# Exploring substitutions in a minibinder for FMN reductase

The target is FMN reductase (NADPH).

Target sequence: MATILAVSGSPSPVSSTHQVLTLAADRLADRGHRVETLAVRTLPAAELLRADAHHPQLAEAADQFARADAIVLATPVYKAGYSGLLKSFLDVLPQFALEGKVVLPLATGGSLAHVLALDYGLRPVLMSMKPRAVSESFFVHAGGIRKGPGGFAGLEPDTEALLHEATDTFAGLVESLTQAALSSVRLVPAA

Starting binder sequence: GDSDEIDELMRLADESDLDPADKEILREWLRLLKKNRDSNFFRRKVRQIKFYFKQDQRRRRRR

This is the structural model for those sequences.
Amino acid sequence: MATILAVSGSPSPVSSTHQVLTLAADRLADRGHRVETLAVRTLPAAELLRADAHHPQLAEAADQFARADAIVLATPVYKAGYSGLLKSFLDVLPQFALEGKVVLPLATGGSLAHVLALDYGLRPVLMSMKPRAVSESFFVHAGGIRKGPGGFAGLEPDTEALLHEATDTFAGLVESLTQAALSSVRLVPAA
Amino acid sequence: GDSDEIDELMRLADESDLDPADKEILREWLRLLKKNRDSNFFRRKVRQIKFYFKQDQRRRRRR
């Protein structure tokens, strides 16, 4: 059992990004992991923009982040990139806040042209923070998102299968690395 | 091979109704992907992009 923090970088309280994050979080919980959720939009905005890490709410969020074994980072794609809101949160964290952690980057967006947005835009930022591993990112295209009277109504089955595959791959990595640490066995896959 | 897969995606992008800025961005990232030595990463991303082109085609035909 690992502790996983699911971080939403969406500025909107009603957001397909948040809902996709919730689907990934639910699947990780079903595998026996403890999953906590943090929506960056609920943190104090002025202090985020100033990178005021001493503000109590930001310090608490940073402590929650520090306690996690693994992180899921979800963001809408804005202007072919991850959200500025997500970046403001990452900027508050210590330089090597990802040390020892496994990361799954998730994106949602309206253009299939942006499948690689996180791989080339966000991954360099994450690598600078010394993650133990960054799982392959996954992009959810709006065309695979079902809408109903209450907004989000799930994913098309084939889109959902791909999200599950990405989530399960991440979970397998988390579980493998957590088991190796407990048994003092060196991790081999870094060859 | 890998060059053939990227060339196919380039053609799909060029023939798509993506706006010109999105086509340019996708072509730039496909050029970077072509250089990637991690063959599993390459294959998964090619599969994902092809999947979304097919999904988009199906949605258009549904009307």

All structures and outcomes here are computed predictions, untested by experiment.

## F53L and R59A

In the starting binder, our first parent sequence, Phe53 rests against target Leu112, and Arg59 hydrogen-bonds to the backbone of target Gly143. What happens when both side chains shrink?

Prediction: The modelled interaction gets much weaker. Leu53 still reaches Leu112, but Ala59 makes no lasting contact, and binder Gln55 and Arg58 lose their bonds to target Thr159 and Asp158. The end of the binder's third helix appears to loosen.

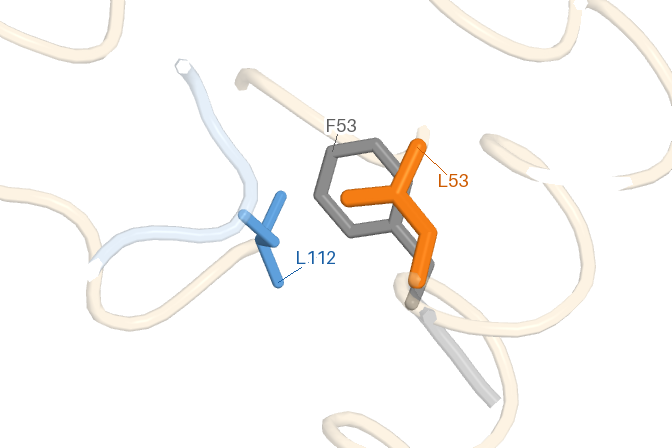
F53L beside target Leu112, with the old side chain gray, the new one orange and target residues blue. Only one of the repeated predictions is pictured each time, with dashes for its possible hydrogen bonds; the text goes by what most predictions agree on, which may be fewer bonds.

## L30Q and F53Y

Leu30, in the binder's second helix, only grazes target Leu116, while Phe53 meets target Leu112. Can these positions be more polar?

Prediction: The effect is strongly negative. Tyr53 keeps the Leu112 contact, but Gln30 sits apart from the target, and binder Leu18, Trp29 and Leu33 each lose an interaction. Leu30 may help hold its helix in place.

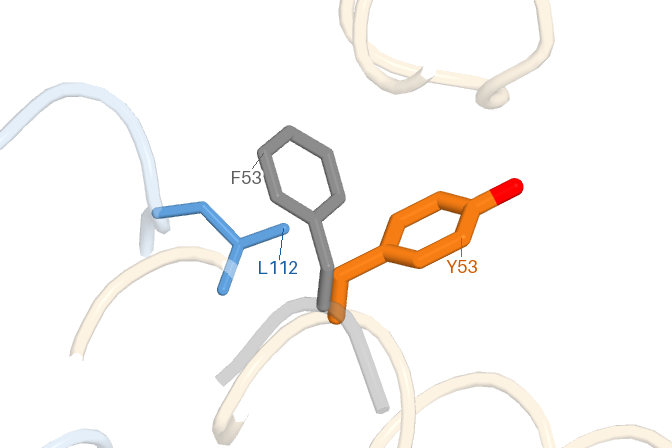
F53Y beside target Leu112.

## L32F and I49L

Binder Leu32 lies against target Tyr120, and Ile49, in the third helix, against target Val115. Are other hydrophobic residues interchangeable with them?

Prediction: Binding is greatly reduced, and the model cannot place the binder reliably. Shape may matter as well as hydrophobicity, though no contacts are available to show which substitution is responsible.

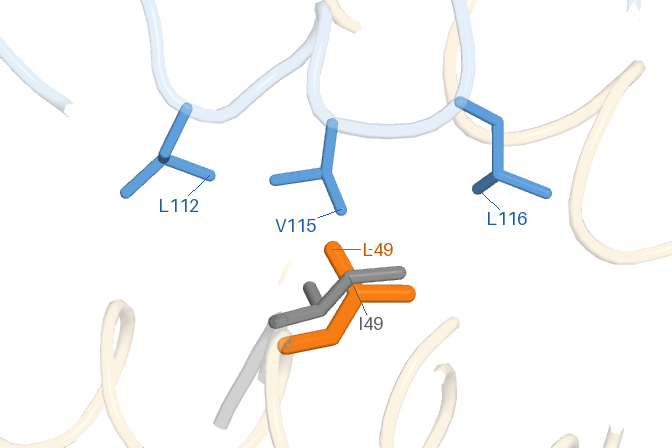
I49L with target Leu112, Val115 and Leu116.

## W29F and F53L

Binder Trp29 spans target Ala80, His114, Leu116, Ala117 and Tyr120, while Phe53 touches target Leu112. Will smaller hydrophobic side chains do?

Prediction: This pair is expected to hurt badly. Leu53 retains Leu112, but Phe29 misses Ala80 and His114, and binder Asp22 also loses its hydrogen bond to His114. A single ring seems too small for this patch.

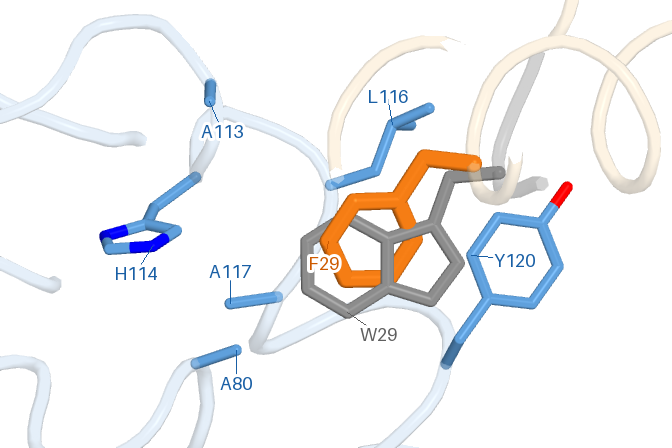
W29F with target Ala80, His114, Leu116 and Tyr120.

## W29V and F53Y

Here valine replaces the binder tryptophan lying between target Ala80 and Tyr120, and the ring beside target Leu112 gains a hydroxyl. How does the interface respond?

Prediction: The effect is severely negative, with no trustworthy binding arrangement. Valine probably leaves much of the tryptophan's space empty, although F53Y may contribute.

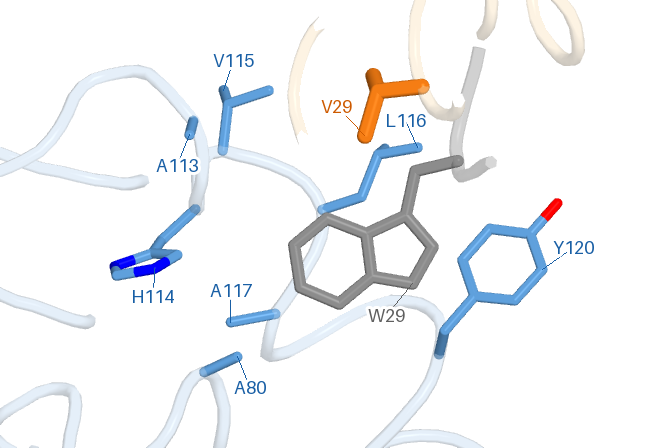
W29V with target Ala80, His114, Leu116 and Tyr120.

## K45W and F51V

Binder Lys45 forms a salt bridge with target Asp119 and hydrogen-bonds to target Ser137. Binder Phe51 leans on target Asp158 and Leu162. What if they become tryptophan and valine?

Prediction: Binding falls sharply, and the binder's placement is uncertain. Tryptophan cannot supply lysine's positive charge, and valine has less reach than phenylalanine, so either could be costly.

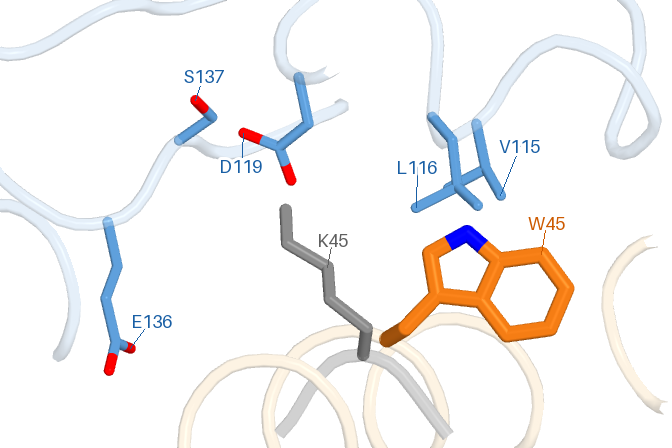
K45W with target Asp119, Glu136 and Ser137.

## L33I and F51W

Binder Leu33 touches target Leu116, and its backbone hydrogen-bonds to target Tyr120. Phe51 adjoins target Leu162. Is there room for a differently branched chain and a larger ring?

Prediction: The modelled interaction weakens greatly, leaving no dependable pose. Isoleucine branches close to the backbone and suits helices less well than leucine, while tryptophan might crowd its site. Both explanations are tentative.

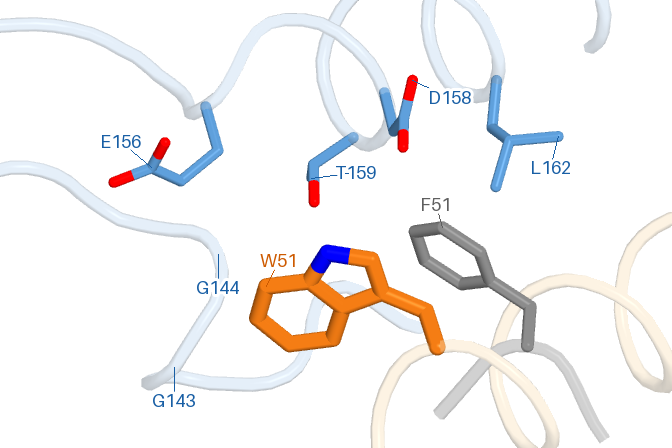
F51W with target Asp158, Thr159 and Leu162.

## R47A and F51Y

Binder Arg47 pairs with target Glu165, and Phe51 contacts target Asp158 and Leu162. What follows from removing the charge and adding a hydroxyl?

Prediction: Binding is essentially unchanged, and the parent sequence stays. Tyr51 keeps Asp158, leaves Leu162 and hydrogen-bonds to target Thr159. The Glu165 salt bridge disappears, as do the bonds from binder Gln55 and Arg58. Those links may be dispensable, or the new one may compensate.

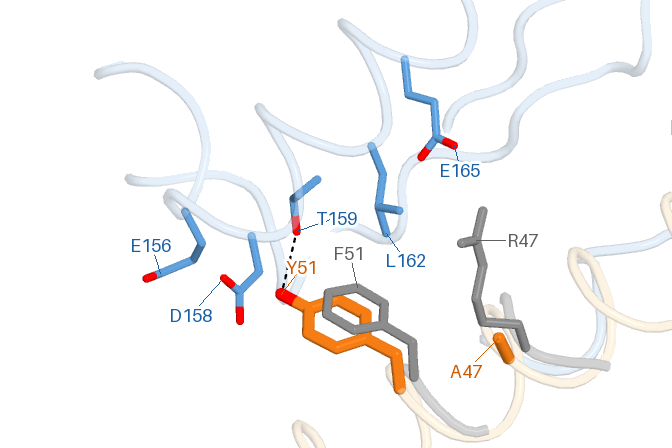
F51Y and R47A with target Asp158, Thr159, Leu162 and Glu165.

## F51N and R59H

Binder Phe51 covers target Asp158 and Leu162, and Arg59 bonds to the backbone of target Gly143. Can asparagine and histidine fill these roles?

Prediction: A large negative effect results. His59 preserves the Gly143 hydrogen bond, whereas Asn51 makes no stable target contact. That points toward the missing ring at 51.

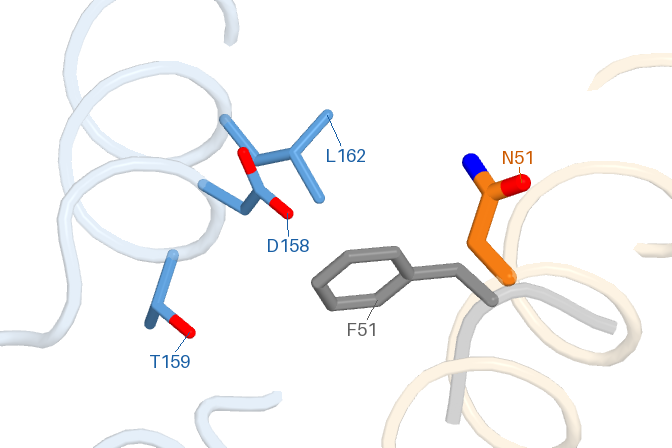
F51N with target Asp158, Thr159 and Leu162.

## K45E and Y52L

Binder Lys45 pairs with target Asp119. Binder Tyr52 nestles among target Leu112, Val115, Phe139, Val140 and His141, hydrogen-bonding to the backbone of Phe139 and His141. What do a charge reversal and a leucine do?

Prediction: The modelled interaction gets far weaker. Glu45 puts negative charge beside Asp119, and Leu52 keeps some hydrophobic contact but loses the hydrogen bonds. Both plausibly contribute.

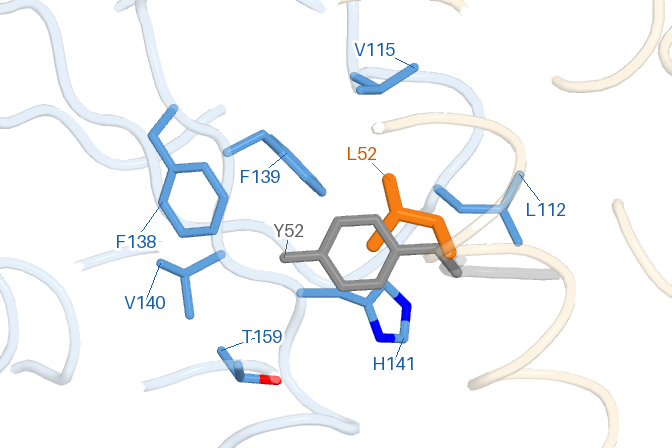
Y52L with target Leu112, Val115, Phe139 and His141.

## R44L and Q48N

Binder Arg44 forms a salt bridge with target Glu136. Binder Gln48 touches target Val115 and Phe138 and bonds to the Phe139 backbone. How do shorter side chains fare?

Prediction: They are expected to hurt considerably. Leu44 stays by Glu136 and reaches target Thr169, but Asn48 retains only Phe138. Binder Asp22 also loses its bonds to target Ser111 and His114, suggesting that the binder shifts.

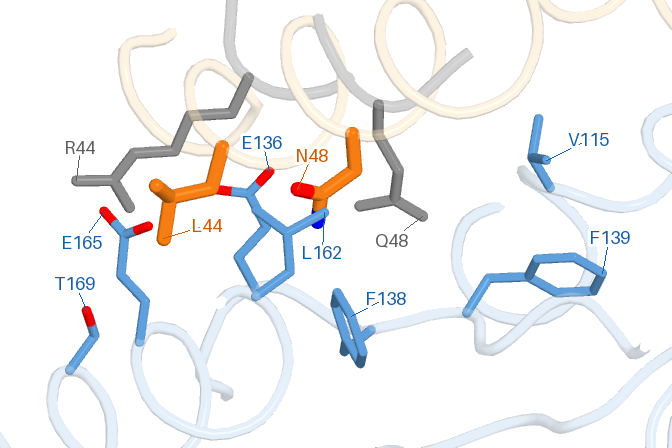
Q48N and R44L with target Val115, Glu136, Phe138 and Thr169.

## S3A and R44Y

Ser3, in the binder's first helix, has no lasting target contact, while Arg44 pairs with target Glu136. What comes of alanine and tyrosine here?

Prediction: The effect is positive, and this variant becomes the parent sequence. Tyr44 lies against Glu136 without a salt bridge, and Ala3 stays off the interface. The ring may offer a better packing surface, or alanine may steady its helix.

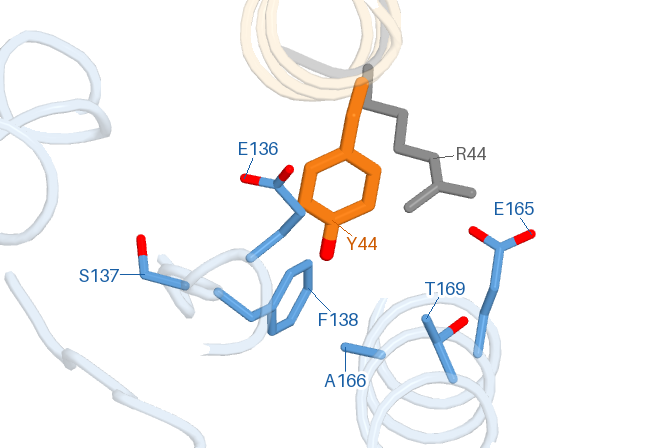
R44Y with target Glu136, Phe138 and Glu165.

## W29Y and Q55S

Binder Trp29 reaches from target Ala80 and His114 to Tyr120, and Gln55 hydrogen-bonds to target Thr159. Can tyrosine and serine stand in?

Prediction: Binding is reduced. Like phenylalanine earlier, Tyr29 misses Ala80 and His114, and the bond from binder Asp22 to His114 goes too. Ser55 merely brushes target Asp158. Both replacements seem short of reach.

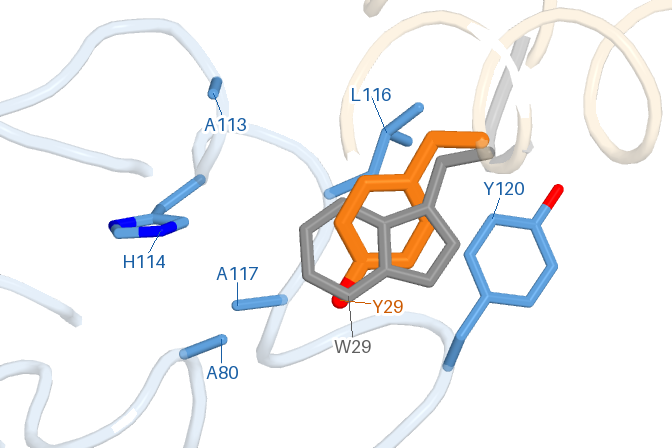
W29Y with target Ala80, His114, Leu116 and Tyr120.

## L18I and Y44F

Leu18, in a binder loop, contacts target Leu112 and Ala113, while Tyr44 rests on target Glu136. Do close chemical relatives behave alike?

Prediction: The modelled interaction becomes much weaker. Ile18 loses Ala113, and Phe44 still meets Glu136. Leucine's shape or tyrosine's hydroxyl may matter, but such small contact changes do not explain so large a drop.

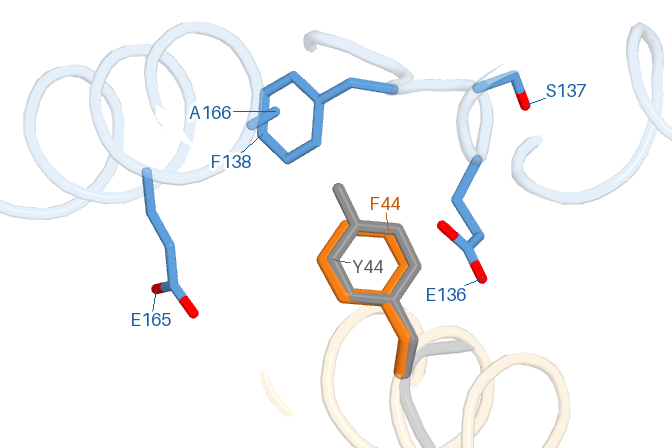
Y44F with target Glu136, Phe138 and Glu165.

## L32W and I49D

Binder Leu32 touches target Tyr120, and Ile49 now contacts both Val115 and Leu116 on the target. What about more bulk at one position and a charge at the other?

Prediction: The effect is heavily negative, and no convincing complex emerges. Burying aspartate against hydrophobic side chains is probably costly, and Trp32 may also fit poorly.

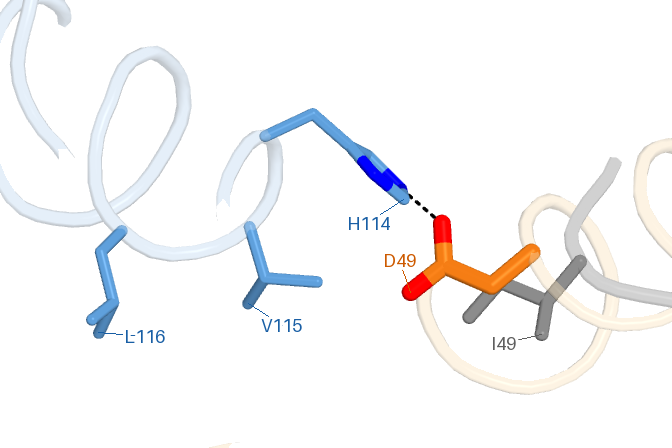
I49D with target His114, Val115 and Leu116.

## K35Q and Y44R

Lys35, in the binder's second helix, makes no persistent target contact, and Tyr44 adjoins target Glu136. What happens when 35 loses its charge and 44 returns to arginine?

Prediction: Binding is reduced, even though Arg44 restores the Glu136 salt bridge. Gln35 remains off the interface. Since Ala3 is still present, this supports a role for Tyr44 in the earlier gain, although K35Q clouds the comparison.

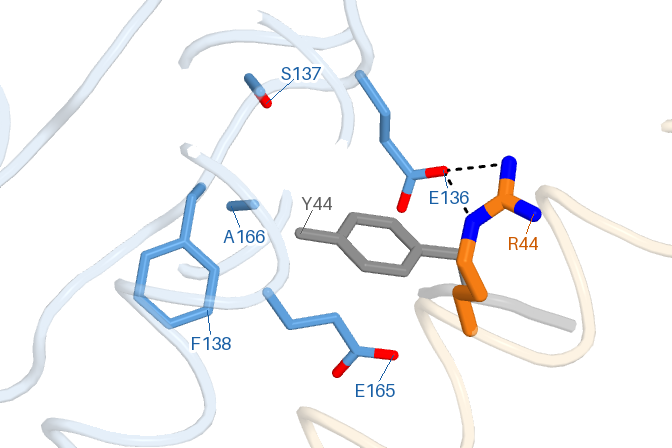
Y44R with target Glu136, Phe138 and Glu165.

## L18R and Y52D

Binder Leu18 sits against target Leu112 and Ala113, and Tyr52 bridges target Val115 and the strand carrying Phe139 and His141. Can these sites take charged residues?

Prediction: The pair is expected to hurt greatly, and the binder's position is unresolved. Both charges would face largely nonpolar surfaces, and aspartate is probably too short to reproduce tyrosine's hydrogen bonds.

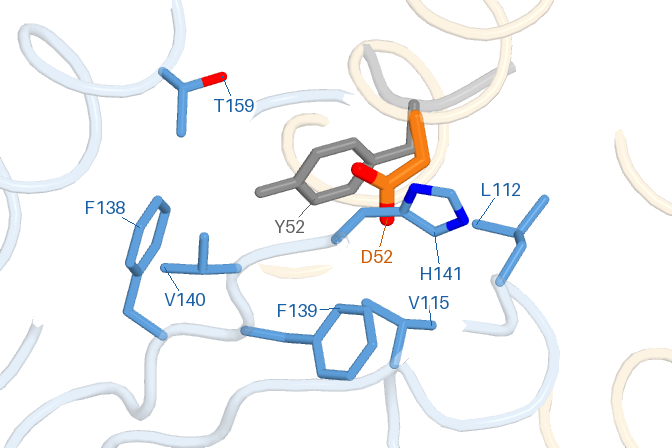
Y52D with target Leu112, Val115, Phe139 and His141.

## D2Q and Q48I

Binder Asp2 lies away from the interface. Gln48 touches target Val115 and Phe138 and bonds to the Phe139 backbone. What do glutamine at 2 and isoleucine at 48 bring?

Prediction: Binding is improved, and both substitutions are kept. Ile48 gives up the hydrogen bond but adds target Leu162 to its contacts with Val115 and Phe138, and binder Asp56 now touches target Leu112. Gln2 makes no steady contact, so a better hydrophobic fit at 48 is the likelier cause.

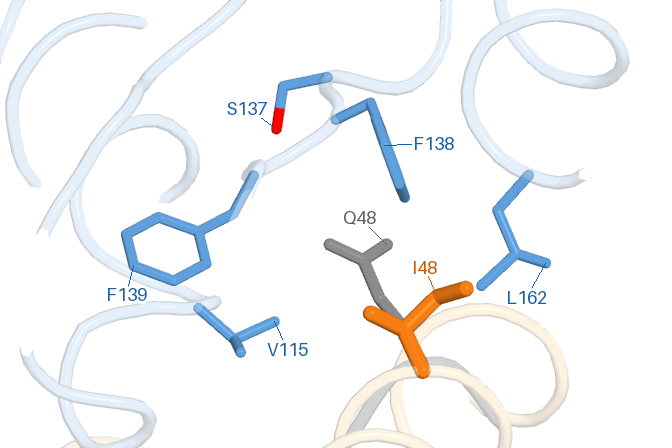
Q48I with target Val115, Phe138, Phe139 and Leu162.

## What the predictions favor

The best design carries D2Q, S3A, R44Y and Q48I, and its modelled interface is confident and better than the starting one.

Final binder sequence: GQADEIDELMRLADESDLDPADKEILREWLRLLKKNRDSNFFRYKVRIIKFYFKQDQRRRRRR

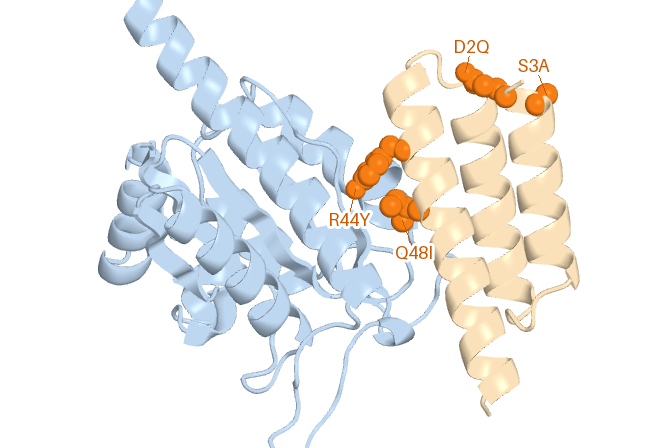
The final complex, with the target pale blue, the binder pale orange and side chains that differ from the start as orange spheres.

Because substitutions come in pairs, preferences at single positions are inferences. The predictions favor large aromatic anchors on the binder: Trp29 across target Ala80, His114 and Tyr120, and Tyr52 against target Val115 and the Phe139 to His141 backbone. Around them, binder Leu18, Leu32, Leu33, Ile49 and Phe53 cover the largely hydrophobic target surface from Leu112 to Tyr120, where even conservative swaps appear in variants with much weaker predicted binding.

Along the binder's third helix, the models prefer tyrosine at 44, a hydrophobic isoleucine at 48, and phenylalanine or tyrosine at 51. Binder Lys45 supplies positive charge for target Asp119, and binder Asp22 hydrogen-bonds to target Ser111 and His114. The salt bridges to target Glu136 and Glu165 look less important. The predictions argue against shrinking the aromatic anchors, placing charges on the hydrophobic patch, or setting a negative side chain beside target Asp119.